Nanobody variants against a ChsH2 C-terminal OB-fold domain-containing protein

The target was a ChsH2 C-terminal OB-fold domain-containing protein from a Rhodobiaceae bacterium, possibly a single domain of it.

Target sequence: MTNQKPIADHLFTWPSNSPKLIGSRDTETGRYFFPSKMSNQHEKVELSRRGKLYTWTVQRFLPKTPFIGGDNPETFEPYAIGYITLPGEIMIESRLVDIDPKDLKIGMEMEVTVVPFVKNEEGEDLMIFAFKPVN

The site lay across several strands and their neighbouring loops, and the binder was a nanobody (VHH) of 117 residues.

Starting binder sequence: QVQLAESGGGLVQPGGSLRLSCSASGGKYPILLMGWYRQAPGKQRELVASIPMFGMAITNYADSVKGRFTISRDNVEKRVYLEMNNLKPEDTAVYYCNAQTKKGNYWGQGTQVTVSS

The two are predicted to dock like this:
């Protein structure tokens, strides 16, 4: 038994000490896609591990939607979503980790990492990609 | 506590289609992942499909349903759907909605899907 598994197959290289996101490249247009597209026109590619932070958002308040999970301050944790430009490839939307959001800066170098997201019913960590500052 | 309500099950002929719906309400912690599991008589419950409830819609499917089933979400209404196409007798099972938070899993009561002539 393992106590960790990826949240979805073929999303990032797993297991790996240096994970890479798995995307695809349209062989006719050269455009990149993430997650990968599965067709004869698209080849799988491992994307660059590093990119530049283009922008981000920080969720500091509970959603206004009818569904209410985590609707009191004790259980709500602010989080940041970043948009990272992988040079010559694609812009990735990802959770940002290992940094206080007030320290984020446009253009800072970010690196892909794999972190726990949620536990399944068997107590195993489902792992997802995130980006962290290079420093 | 998260309350989950499934609908859309029923009896259908092989090759037919059904659309399951699950709504979520309540709960102390944000729902991070929702999905569908199924259990046939005498078998273990198995994952059918899952989708995160925020960020990119990164879907995950069991191999046995890839290309036939599609999971989707409505973040405004906090619902997930399972579109089941080209149904086969082996898809016959009770289908359960599942929601996962950082503190625990929650299950619906289940909805029966029967694929038979």
């Amino acid at each position: 038994m393992t106590n960790q598994k990826p949240i979805a197959d073929h999303l990032f290289t797993w297991p790996s000490n240096s994970p890479k996101l798995i995307g695809s490249r349209d062989t006719e247009t050269g455009r990149y896609f993430f997650p990968s597209k599965m067709s004869n026109q698209h080849e799988k590619v491992e994307l660059s591990r590093r990119g530049k932070l283009y922008t981000w958002t920080v969720q500091r308040f509970l959603p206004k939607t009818p569904f209410i999970g985590g609707d009191n301050p004790e259980t709500f944790e602010p989080y940041a979503i970043g948009y990272i430009t992988l040079p010559g490839e694609i812009m990735i939307e990802s959770r940002l980790v290992d940094i206080d959001p007030k320290d984020l800066k446009i253009g800072m170098e970010m690196e892909v990492t794999v972190v726990p997201f949620v536990k399944n019913e068997e107590g195993e960590d489902l792992m997802i990609f995130a980006f962290k500052p290079v420093n | 506590q998260v309350q989950l309500a499934e609908s859309g099950g029923g009896l259908v002929q092989p090759g037919g289609s059904l659309r399951l719906s699950c709504s979520a309400s309540g709960g102390k912690y944000p729902i991070l992942l929702m999905g569908w599991y199924r259990q046939a008589p005498g078998k273990q419950r198995e994952l059918v499909a899952s989708i995160p409830m925020f960020g990119m819609a990164i879907t995950n499917y069991a191999d046995s349903v890839k290309g036939r089933f599609t999971i989707s979400r409505d973040n405004v209404e906090k619902r997930v759907y399972l579109e089941m196409n080209n149904l086969k007798p082996e898809d016959t099972a009770v289908y359960y909605c599942n929601a996962q938070t950082k503190k625990g899993n929650y299950w619906g009561q289940g909805t029966q899907v029967t694929v038979s002539s």

All structures were computed, and each effect on binding was a prediction drawn from the modelled interface, with nothing measured. Residues were numbered sequentially along each chain, without an antibody scheme. Each variant was made from, and compared with, the best design up to that point, called the incumbent.

F54I changed a CDR2 phenylalanine that rested against target F117. The predicted consequence was stronger binding, and this variant became the incumbent. I54 kept the contact with target F117 and also reached target Y79, although the salt bridge from framework R45 to target E121 was lost. The smaller, branched side chain probably fitted against the two aromatic rings better than another ring did.

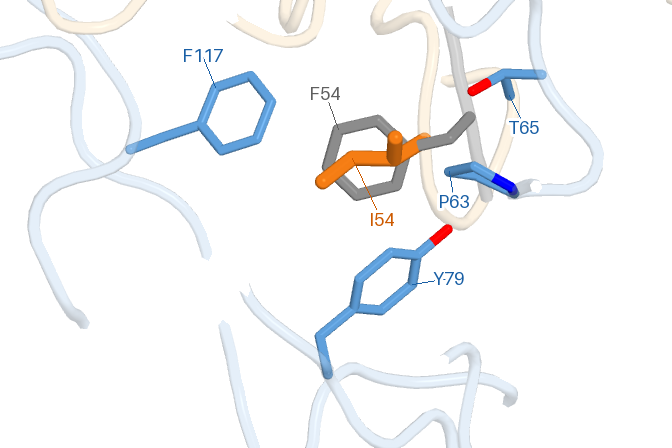
F54I, with the old side chain in gray, the new one in orange, and target P63, T65, Y79 and F117 in blue. Throughout, dashed lines are the polar contacts of just the one model drawn; some don't hold up in repeat predictions, and the text doesn't count them.

T101N and N105H were made together in CDR3, where T101 grazed target V118 and N105 grazed target E121. The pair was predicted to make the nanobody bind no differently, so the incumbent stayed. In a shifted pose, N101 had no steady contact, while H105 hydrogen-bonded to the backbone of target K119 and E121 and lay against N120 and E121. These added contacts brought no clear gain, perhaps because exposed hydrogen bonds largely replace bonds to water.

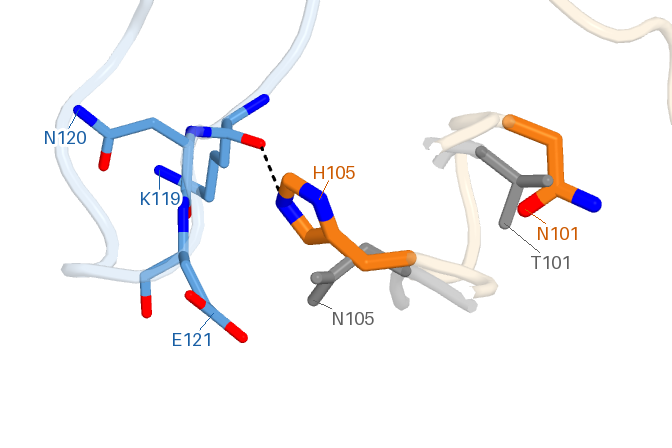
T101N and N105H, shown with target K119, N120 and E121.

I54Y and T101W put large aromatics in place of the isoleucine that met target Y79 and F117 and the threonine that brushed target V118. With both changes, the binder was predicted to hold the target far less firmly, and they were dropped. Y54 retained target Y79 but lost F117, and W101 still only brushed V118. The lost packing was a plausible cause, but the bulk of the tryptophan could also have contributed.

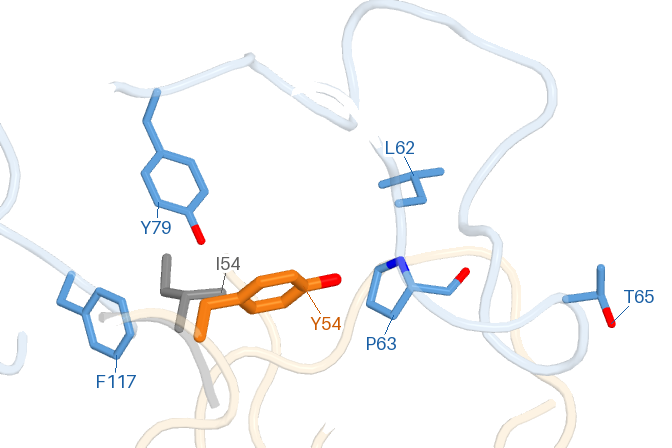
I54Y, shown with target L62, P63, T65, Y79 and F117.

G27T added a side chain to a CDR1 glycine in faint contact with target G69 and G70. The change was computed to be about neutral for binding and was not kept. T27 found no steady partner, the pose moved, and binder I58 came away from target I128. The glycine's faint contacts had probably contributed little.

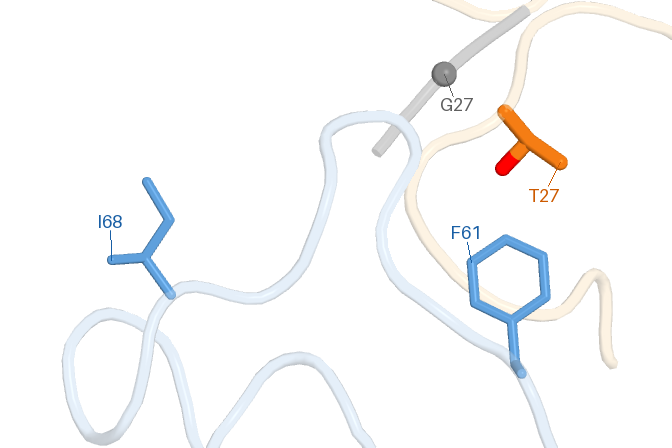
G27T, shown with target F61 and I68.

I31T replaced a CDR1 isoleucine that only skimmed target I68. Weaker binding was the predicted result, and the incumbent stood. T31 had no lasting target contact. Elsewhere, binder K102 lost its salt bridge to target E77, while binder P30 gained packing against target F76 and binder R45 regained its bridge to target E121. This mixed exchange did not clearly explain the outcome; the isoleucine may have helped to support the shape of CDR1.

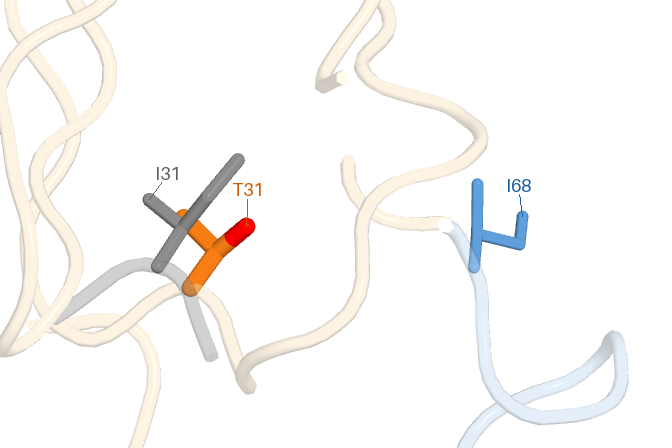
I31T, shown with target I68.

I54Q and Q100W altered CDR2 and CDR3 at once. Binder I54 sat against target Y79 and F117, while binder Q100 lightly touched target V118, K119, N120, E121 and L126. The pair was predicted to make the nanobody bind far worse and was discarded. No reliable pose emerged, so new contacts could not be assigned. A polar amide may have suited the aromatic patch poorly, or the tryptophan may have been too large, and this variant could not separate the two.

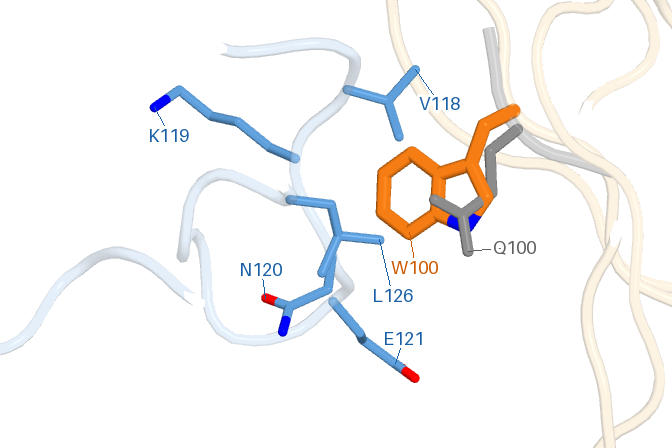
Q100W, shown with target V118, K119, N120, E121 and L126.

M56R and Q100Y replaced the CDR2 methionine lying against target F34 and E93 and the same loosely engaged CDR3 glutamine. With these changes, the binder was expected to hold the target much less firmly, and neither was carried forward. The binder could not be placed with confidence. Arginine could in principle have paired with target E93, but it also brought a charge to a position beside the F34 ring. That mismatch, crowding by the tyrosine, or both might have been responsible.

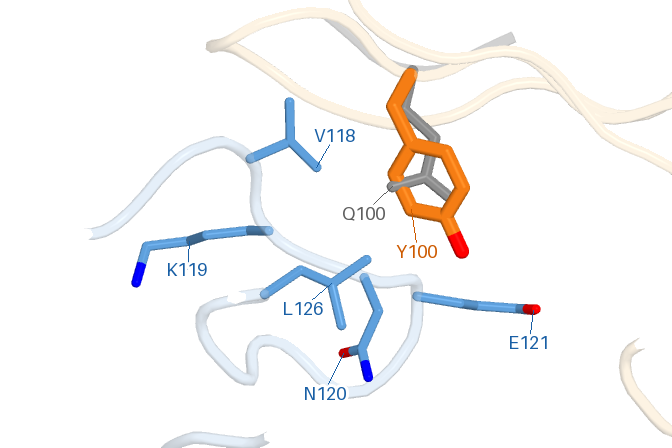
Q100Y, shown with target V118, K119, N120, E121 and L126.

K28S was combined with N105H. In CDR1, K28 made a backbone-to-backbone hydrogen bond with target G70, and met target T75 through packing and a backbone hydrogen bond; N105 grazed target E121. The combination was predicted to be roughly neutral for binding, leaving the incumbent in place. The pose shifted, S28 merely brushed target P63, and H105 bonded to the backbone of target K119. Binder Y29 also lost target T75, and binder I58 lost target I128. Either the lost contacts mattered little or the histidine made up for them.

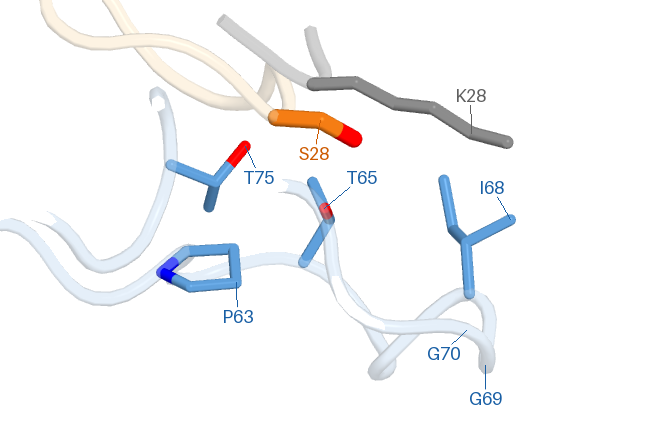
K28S, shown with target P63, T65, I68, G69, G70 and T75.

I58L moved the branch point of a CDR2 side chain nestled against target L11, I128 and F129. Predicted binding was preserved, and the incumbent kept its isoleucine. L58 met the same target residues, which suggested that this hydrophobic patch accepted either shape of a similarly sized aliphatic group.

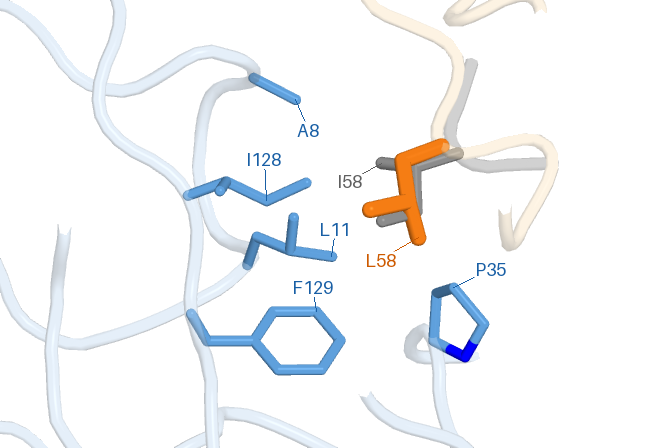
I58L, shown with target A8, L11, P35, I128 and F129.

L32N exchanged a CDR1 leucine, packed against target F117 and V118, for an amide of similar size. It made the nanobody bind far worse in the prediction and was rejected. There was no dependable pose from which to read contacts. The likely reason was polarity, since an asparagine buried against those nonpolar side chains would give up water without finding hydrogen-bond partners in them.

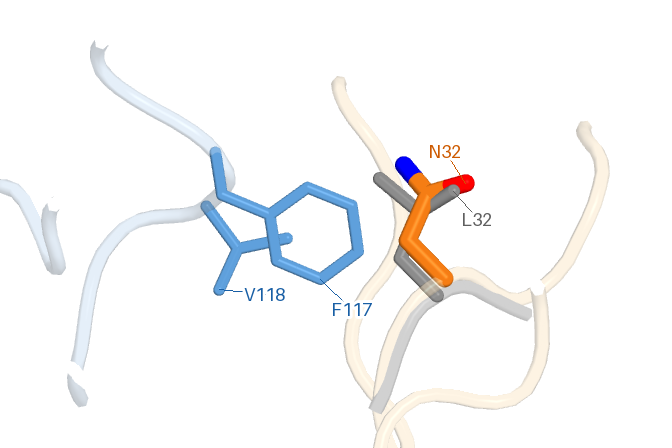
L32N, shown with target F117 and V118.

L33V shortened the neighbouring CDR1 leucine, which leaned on target V118. With valine there, the binder was predicted to hold the target far less firmly, so leucine stayed. The modelled complex had no trustworthy arrangement. Because valine is also nonpolar, the position seemed to need the reach or shape of leucine, although branching close to the backbone might also have disturbed the nanobody itself.

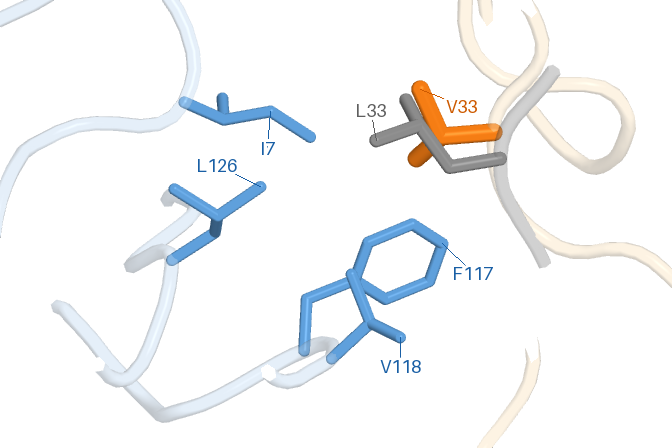
L33V, shown with target I7, F117, V118 and L126.

Q100M changed only the CDR3 glutamine that hovered at the edge of target V118, K119, N120, E121 and L126. The change helped predicted binding, and the variant became the incumbent, now carrying F54I and Q100M. M100 packed against target V118, N120 and L126. Binder N105 gained a hydrogen bond to the backbone of target K119, and framework W107 gained one to target E121. A flexible, nonpolar chain of about glutamine's length probably settled onto this surface more readily and drew its neighbours closer.

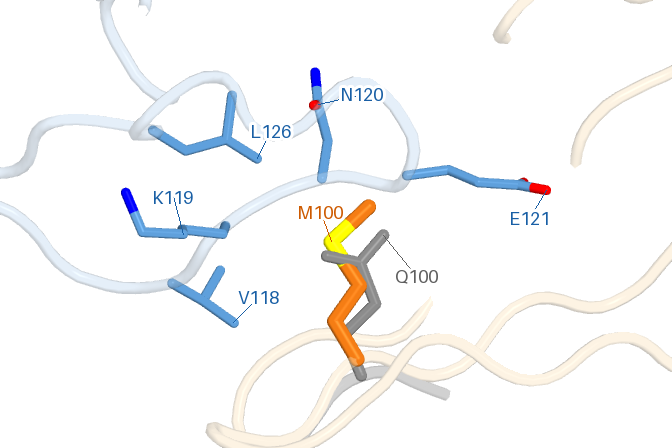
Q100M, shown with target V118, K119, N120, E121 and L126.

K28T and P52V came together. In the incumbent, CDR1 K28 lay against target T75 and made a backbone hydrogen bond to it, while CDR2 P52 rested on target F117. The computed consequence was strengthened binding, and both changes joined the incumbent. The pose shifted, leaving T28 in only slight contact with target T75, whereas V52 packed against target I7, F117 and I128. Binder M56 also gained a backbone hydrogen bond to target E93. The wider nonpolar contact at position 52 offered a plausible explanation, but neither change was tested alone, so the gain belonged to the pair.

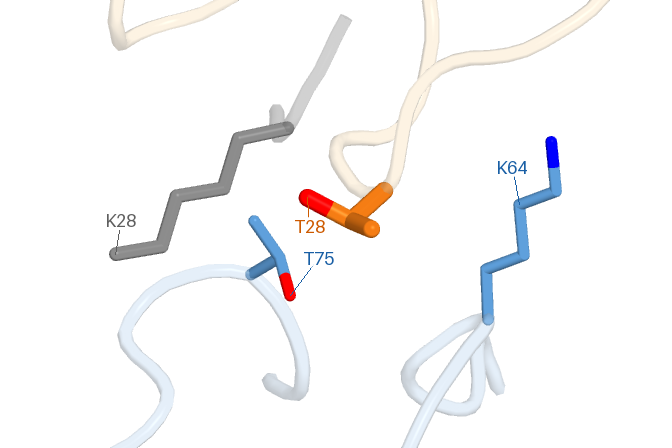
K28T, shown with target K64 and T75.

Y29R placed a charge in CDR1 where tyrosine had lain against target T75. The nanobody was predicted to bind about as well as before, and the change was not adopted. R29 packed against target F76, and binder K102 gained a hydrogen bond to the backbone of target F117. One contact with this target loop appeared to substitute for another.

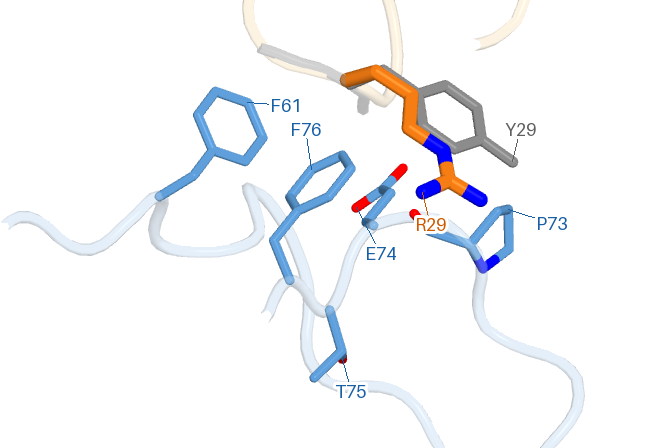
Y29R, shown with target F61, P73, E74, T75 and F76.

T28S removed a methyl group from the CDR1 residue that just reached target T75. With serine, the binder was expected to hold the target about as firmly, and the incumbent remained. S28 grazed target F76, and binder I54 picked up packing against target F61. The methyl group probably did little at such a loosely engaged position.

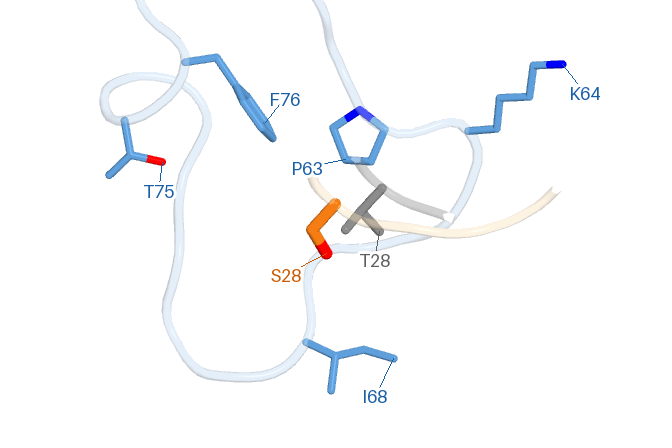
T28S, shown with target P63, K64, I68, T75 and F76.

P30I replaced a CDR1 proline that by then sat against target F61. The change was close to neutral for modelled binding and was set aside. In a shifted pose, I30 met target Y79, while binder I58 lost its packing against target I128. Contacts seemed to have been traded without net benefit, and the rigid proline ring did not appear essential.

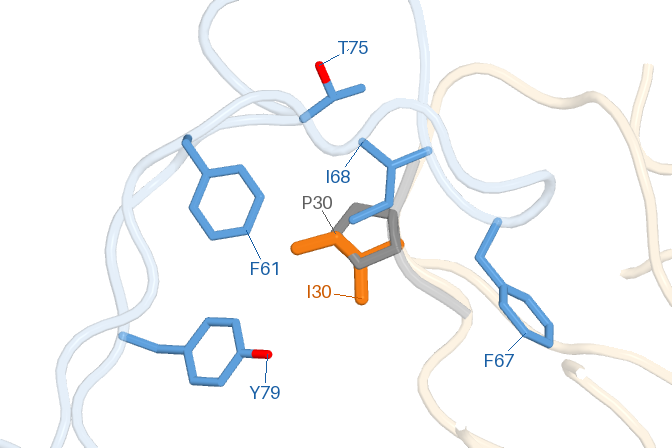
P30I, shown with target F61, F67, I68, T75 and Y79.

T28L put a larger nonpolar side chain in place of the threonine that skimmed target T75. The predicted result was essentially unchanged binding, so threonine was retained. L28 came near target P63, I68, G69, T75 and F76 but touched each only lightly. It apparently found no pocket in which to bury the extra surface.

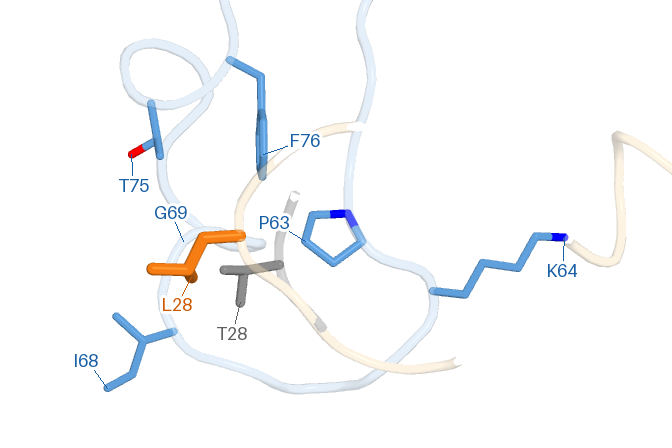
T28L, shown with target P63, K64, I68, G69, T75 and F76.

Y29L swapped the CDR1 ring resting on target T75 for a smaller aliphatic group. It was computed to make the nanobody bind much the same, and the incumbent was unchanged. L29 made only glancing contact with target F61 and T75. Together with Y29R, this suggested that the tyrosine's packing was dispensable.

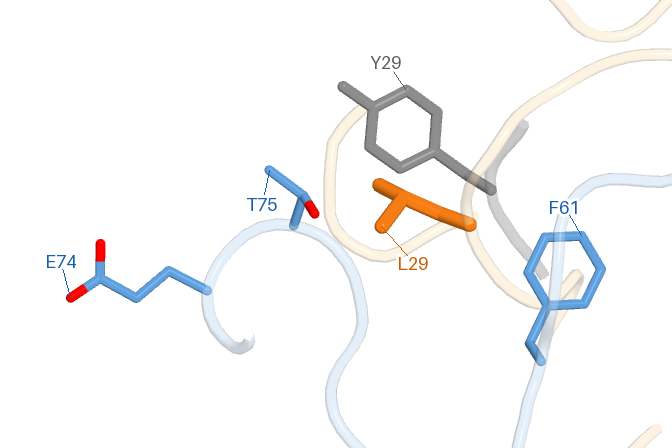
Y29L, shown with target F61, E74 and T75.

The best design overall carried K28T, P52V, F54I and Q100M. It was predicted to bind far better than the starting nanobody, and its interface was modelled with confidence.

Final binder sequence: QVQLAESGGGLVQPGGSLRLSCSASGGTYPILLMGWYRQAPGKQRELVASIVMIGMAITNYADSVKGRFTISRDNVEKRVYLEMNNLKPEDTAVYYCNAMTKKGNYWGQGTQVTVSS

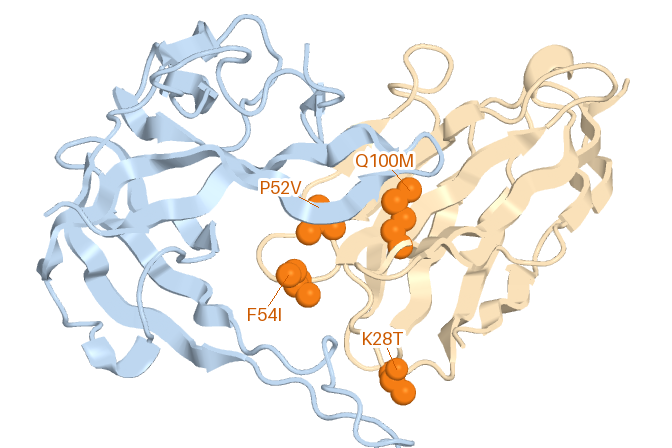
The whole final complex, with the target in pale blue, the binder in pale orange, and the side chains that differ from the start as orange spheres.

Taken together, the predictions favored medium-sized nonpolar side chains gathered around target F117 and V118. Binder L32 covered both, and L33 met target I7 and V118. Isoleucine was preferred to phenylalanine at binder position 54, against target Y79 and F117, and methionine to glutamine at position 100, against target V118 and N120. Valine at position 52, favored in combination with T28, spanned target I7, F117 and I128, while isoleucine or leucine served at position 58 against target L11, I128 and F129. Binder M56 on target F34 and E93, N60 on target A8, and W107 on target E121 extended the interface, though none was varied alone.

The predictions argued most directly against a polar asparagine at binder position 32 and a shorter valine at 33, and less strongly against threonine at 31. They also disfavored variants with tyrosine or glutamine at 54, arginine at 56, or large aromatics at 100 or 101, but those changes came in pairs and could not be blamed individually. Binder positions 27 to 30 tolerated the substitutions tried, and extra hydrogen bonds from histidine at 105 brought no evident advantage. The predicted gains all came with closer or broader nonpolar packing on the target's strands.